The target is a YbjN domain-containing protein. Its binding site spans an exposed strand and the neighbouring helices and loops, mixing charged and hydrophobic side chains.

Target sequence: MTPEQQRTLDEIIAVYRRAAPAGWLRIVCRWECELEDDGEPARAMAHVLIVDDGGTLTQVQFPAPDELTFVLSDFHADLARETSSGQLSVDLLIDHDTHDLTLTEESSKMLHGDWQDSRERVHQYLDRHRDELAALAGQ

The starting design is an 84-residue minibinder: GDDEEVTIRVRLDRDPDEDGIATVDIVIRRTTDDGEPTLSFRVRFRPNPDGSFEPVNAPPESPSYRILRQNYPEIADRLRELLR

All structures and binding changes here come from computational prediction, not laboratory measurement. Mutations are made in the binder, and each variant is compared with the working design, the best so far.

## Variant 1

Problem: Would R9E with T38H disrupt binding?

Solution: No, predicted binding looks undisturbed, and the working design stays. Binder position 9 loses its salt bridge to target Asp66 and its contact with Thr69, suggesting both are dispensable. Binder His38 keeps threonine's backbone hydrogen bond to target Met45.

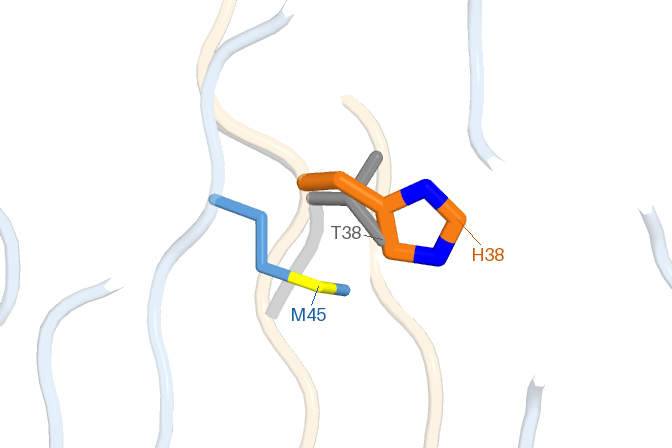
T38H beside target Met45, with the old side chain gray, the new one orange and target residues blue. These views use one predicted model apiece and draw its polar contacts as dashes; the text counts only contacts that most of the models share.

## Variant 2

Problem: Is the R9A, R11W, R44Y, R66N variant worse at binding than the working design?

Solution: Yes, it is predicted to be far worse. Binder arginines 9, 11 and 44 pair with target Asp66, Asp74 and Asp38, and removing them together may cost too much charge complementarity. The variant cannot be placed reliably, so its contacts are unknown.

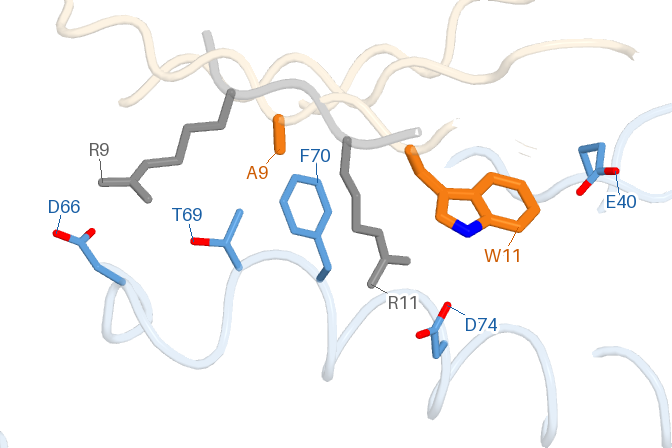
R11W and R9A laid onto the earlier pose, near target Asp66, Phe70 and Asp74.

## Variant 3

Problem: Do R11A, G35N, R42F and S64Y damage the interface?

Solution: Yes, modelled binding suffers badly. Binder positions 11 and 42 lose salt bridges to target Asp74, position 42 also loses target Glu40, and position 64 gives up hydrogen bonding to target Glu36. The pose shifts, perhaps for lack of these polar anchors.

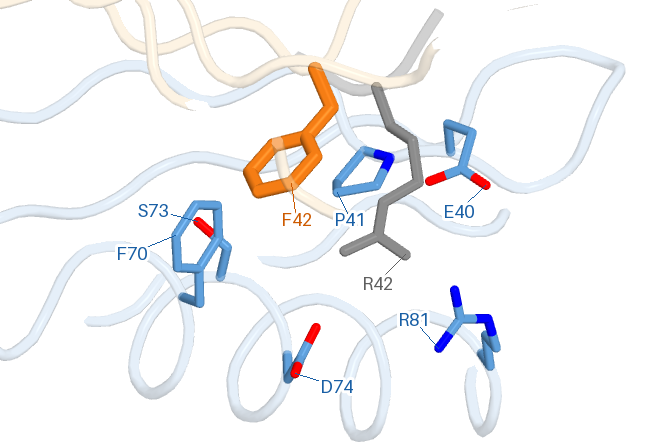
R42F among target Glu40, Pro41, Phe70 and Asp74.

## Variant 4

Problem: Which direction does binding move with E36L, T38F, L39Y and P63M?

Solution: Downward, in the prediction. Binder Leu36 and Phe38 keep their predecessors' partners, and Tyr39 adds target Met110 and Leu111. However, binder position 63 loses target His112, and binder Val27 loses target Phe70. No single cause stands out.

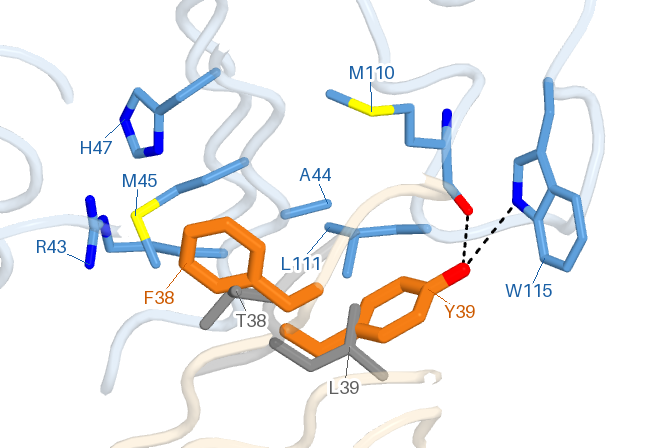
T38F and L39Y near target Ala44, Met45, Met110 and Leu111.

## Variant 5

Problem: Quick check on T23K with G35E: gain, loss or wash?

Solution: A predicted gain, and both mutations enter the working design. Binder Lys23 forms a salt bridge with target Glu40, which threonine only grazes. Binder Glu35 trades glycine's backbone hydrogen bond to target His123 for packing there and a salt bridge to target Arg119. Either charge pair could be responsible.

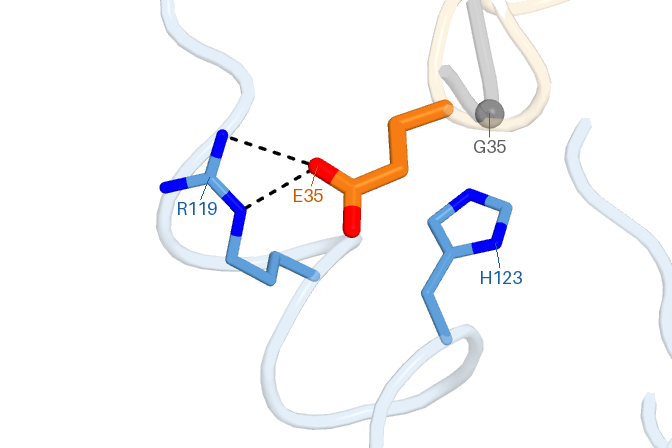
G35E beside target Arg119 and His123.

## Variant 6

Problem: Would D25L with D33G disrupt binding?

Solution: No, the pair enhances predicted binding and is carried forward. Binder Leu25 lies against target Thr69 as well as Phe70, plausibly suiting that aromatic surface better than a charged aspartate. Binder Gly33 gives up only a faint contact with target Trp115.

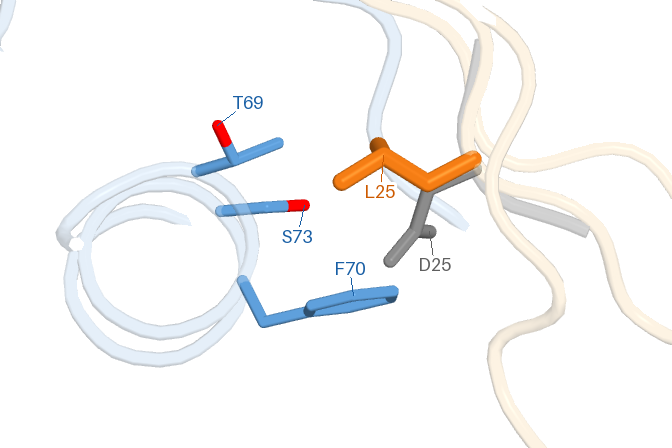
D25L beside target Thr69, Phe70 and Ser73.

## Variant 7

Problem: Is the E5T, E36V, P37L, P59S variant worse at binding than the working design?

Solution: No, it is predicted to be better and becomes the working design. Binder position 36 switches from target Trp115 to Gln61, gaining a backbone hydrogen bond. Binder Leu37 meets target Met110 and Trp115 as proline does, perhaps fitting that hydrophobic patch better. Binder Thr5 and Ser59 make little or no contact, though no mutation is tested alone.

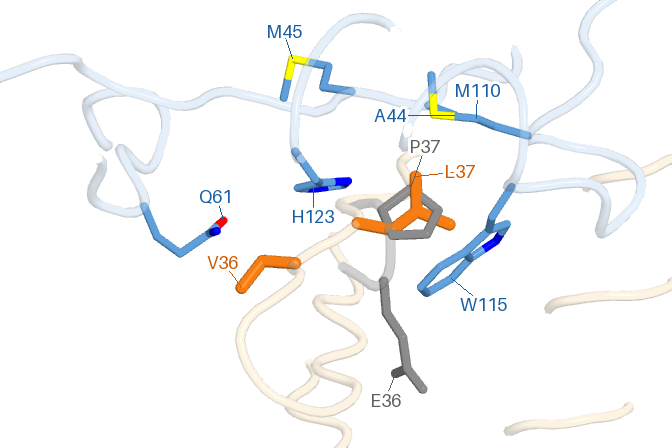
P37L and E36V near target Gln61, Met110 and Trp115.

## Variant 8

Problem: Can you tell whether L12I and S62T damage the interface?

Solution: Yes, computed binding suffers greatly. Both positions are peripheral before and after, so their own contacts do not explain the drop. Elsewhere, binder Lys23 and Pro63 lose target Glu40 and His112, respectively.

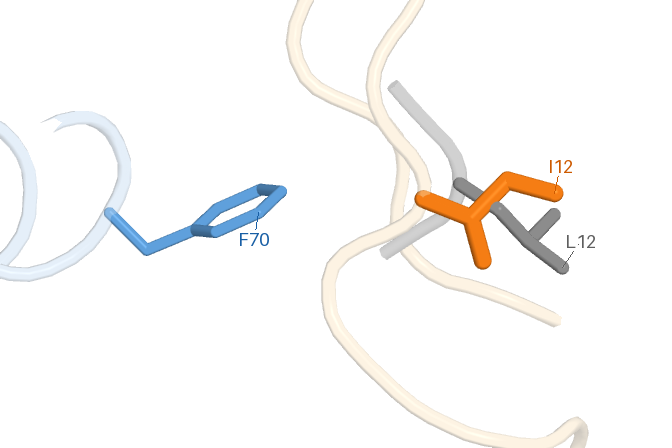
L12I near target Phe70.

## Variant 9

Problem: Which way does binding move with K23T, R29V, T32L and D34E?

Solution: Downward, as modelled. Binder Leu32 gains target Trp115, binder Glu34 keeps the backbone bond to target Gln61, and binder Val29 sheds only marginal contacts. Losing the salt bridge from binder Lys23 to target Glu40 is a plausible cause, although binder Arg42 picks up that partner.

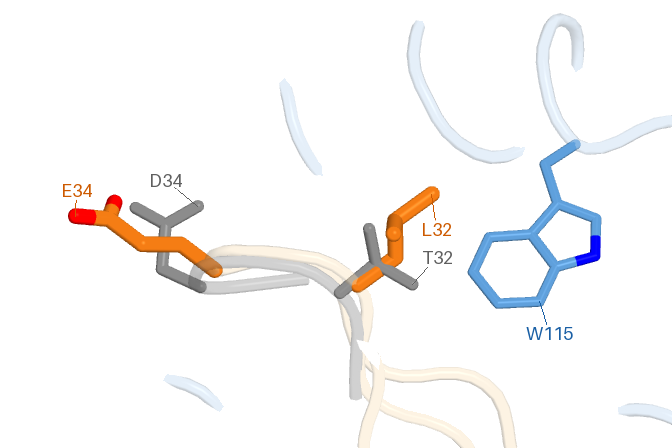
D34E and T32L with target Trp115.

## Variant 10

Problem: E35D with L39F: gain, loss or wash?

Solution: A predicted wash, so neither is kept. Binder Asp35 preserves the salt bridge to target Arg119, suggesting either acid serves. Binder Phe39 reaches beyond target Ala44 to Met110, Leu111 and Trp115 without evident benefit.

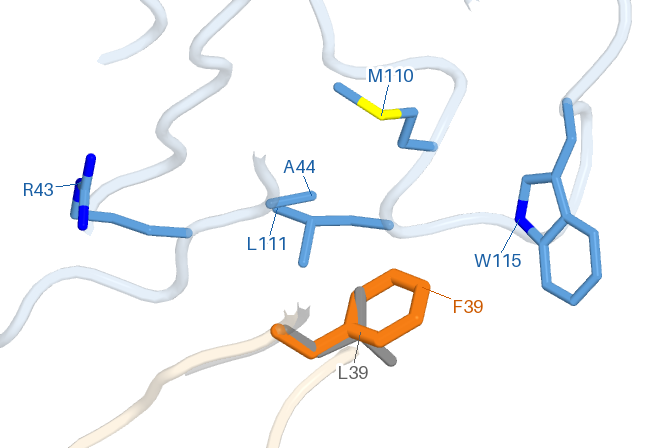
L39F among target Ala44, Met110, Leu111 and Trp115.

## Variant 11

Problem: Would S59D with I67Y disrupt binding?

Solution: No, modelled binding holds steady, and the working design stays. Binder Tyr67 turns a glancing contact with target Leu111 into a hydrogen bond to its backbone, while binder Asp59 brings a like charge near target Asp37. These effects may cancel, or both may be small.

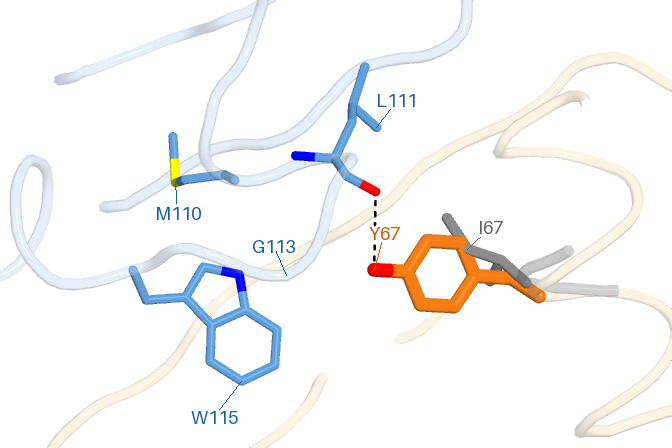
I67Y near target Met110, Leu111 and Trp115.

## Variant 12

Problem: Is the R29K, E35W variant worse at binding than the working design?

Solution: Yes, it is predicted to be worse. Binder Lys29 gains a salt bridge to target Asp66. Binder Trp35 rests against target Trp115, Arg119 and His123 but cannot pair with the arginine's charge, which seems to matter more than added bulk.

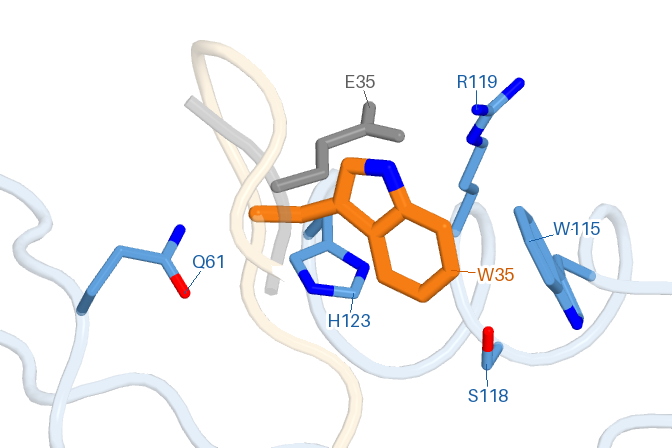
E35W beside target Trp115, Arg119 and His123.

## Variant 13

Problem: Do R9K, L37M, P63A and S64P damage the interface?

Solution: Yes, binding is expected to suffer. Binder Lys9 and Met37 keep the existing partners, so suspicion falls on the binder's helix. There, Ala63 retains little contact with target His112, and Pro64, lacking serine's hydroxyl and backbone NH, loses the hydrogen bonds to target Glu36.

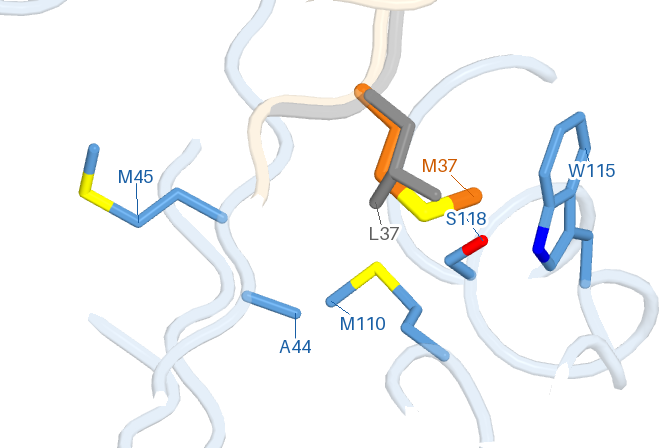
L37M near target Met110 and Trp115.

## Variant 14

Problem: Which direction does binding move with D2P, L25T, F41P and S64A?

Solution: Sharply downward, in the prediction. Binder Pro41 loses target Ala42 and may distort the strand that pairs with the target. Binder Thr25 loses target Thr69, and binder Ala64 loses the side-chain hydrogen bond to target Glu36. Binder position 2 stays outside the interface.

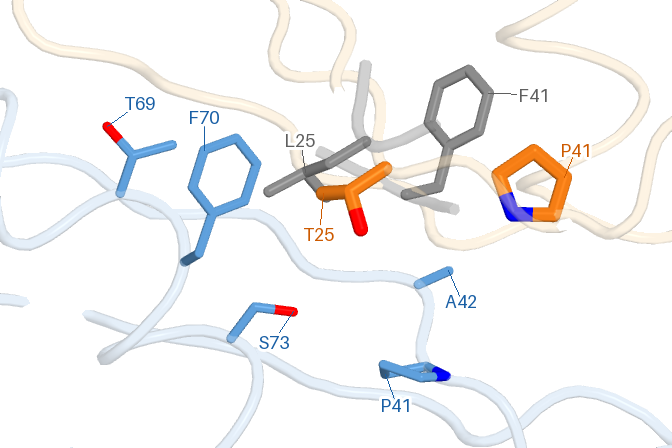
L25T and F41P near target Ala42, Thr69 and Phe70.

## Variant 15

Problem: Quick check on D13R with L39A: gain, loss or wash?

Solution: A large predicted loss. Binder Arg13 stays against target Phe70 and adds a salt bridge to Asp74, but binder Ala39 scarcely reaches leucine's partner, target Ala44. A packing gap is a likely explanation, though the mutations are not tested separately.

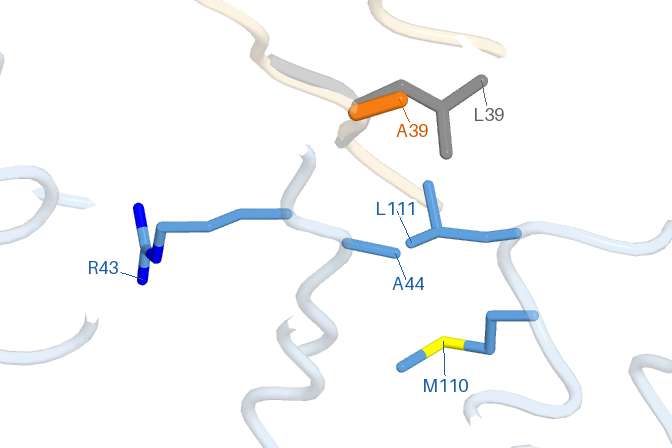
L39A near target Arg43 and Ala44.

## Variant 16

Problem: Would E35K, L39F, S40E and R42V disrupt binding?

Solution: Yes, predicted binding weakens. Binder Glu40 gains a salt bridge to target Arg43, and binder Phe39 again broadens its packing. Yet binder Lys35 and Val42 lose the salt bridges to target Arg119 and Asp74, which probably outweighs those additions.

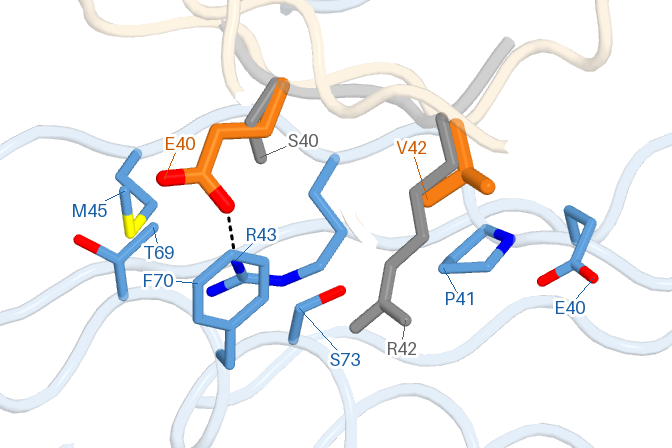
R42V and S40E near target Glu40, Pro41, Arg43 and Met45.

## The final design

Variant 7 is the best overall, with predicted binding far better than the start. It carries E5T, T23K, D25L, D33G, G35E, E36V, P37L and P59S.

Final sequence: GDDETVTIRVRLDRDPDEDGIAKVLIVIRRTTGDEVLTLSFRVRFRPNPDGSFEPVNASPESPSYRILRQNYPEIADRLRELLR

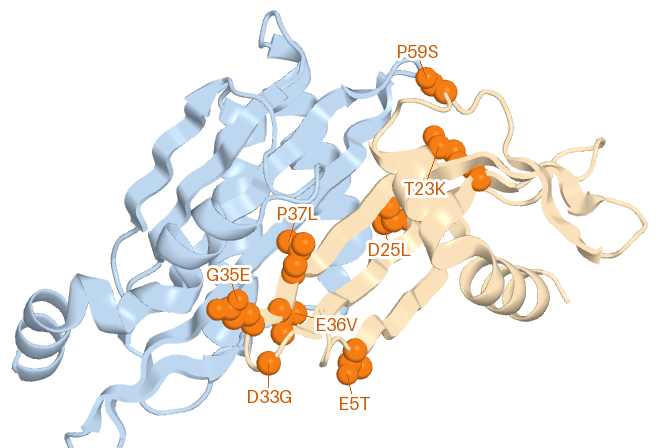
The final complex, with the target pale blue, the binder pale orange and side chains that differ from the start as orange spheres.

The predictions favor a binder strand whose positions 38 and 40 pair with the backbone of target Met45 and Arg43. Around it, they favor hydrophobic side chains: binder Leu25 on target Thr69 and Phe70, binder Val36 on target Gln61, binder Leu37 on target Met110 and Trp115, and leucine or phenylalanine at binder position 39 over target Ala44.

They also favor matched polar partners: an acid at binder position 35 for target Arg119, and binder Lys23, Arg42 and Ser64 for target Glu40, Asp74 and Glu36, respectively.

Because the mutations come in groups, these preferences remain inferences. On that basis, the predictions argue against removing several interface arginines together, swapping charge pairs for bulk, shrinking binder position 39, or placing proline at binder positions 41 or 64.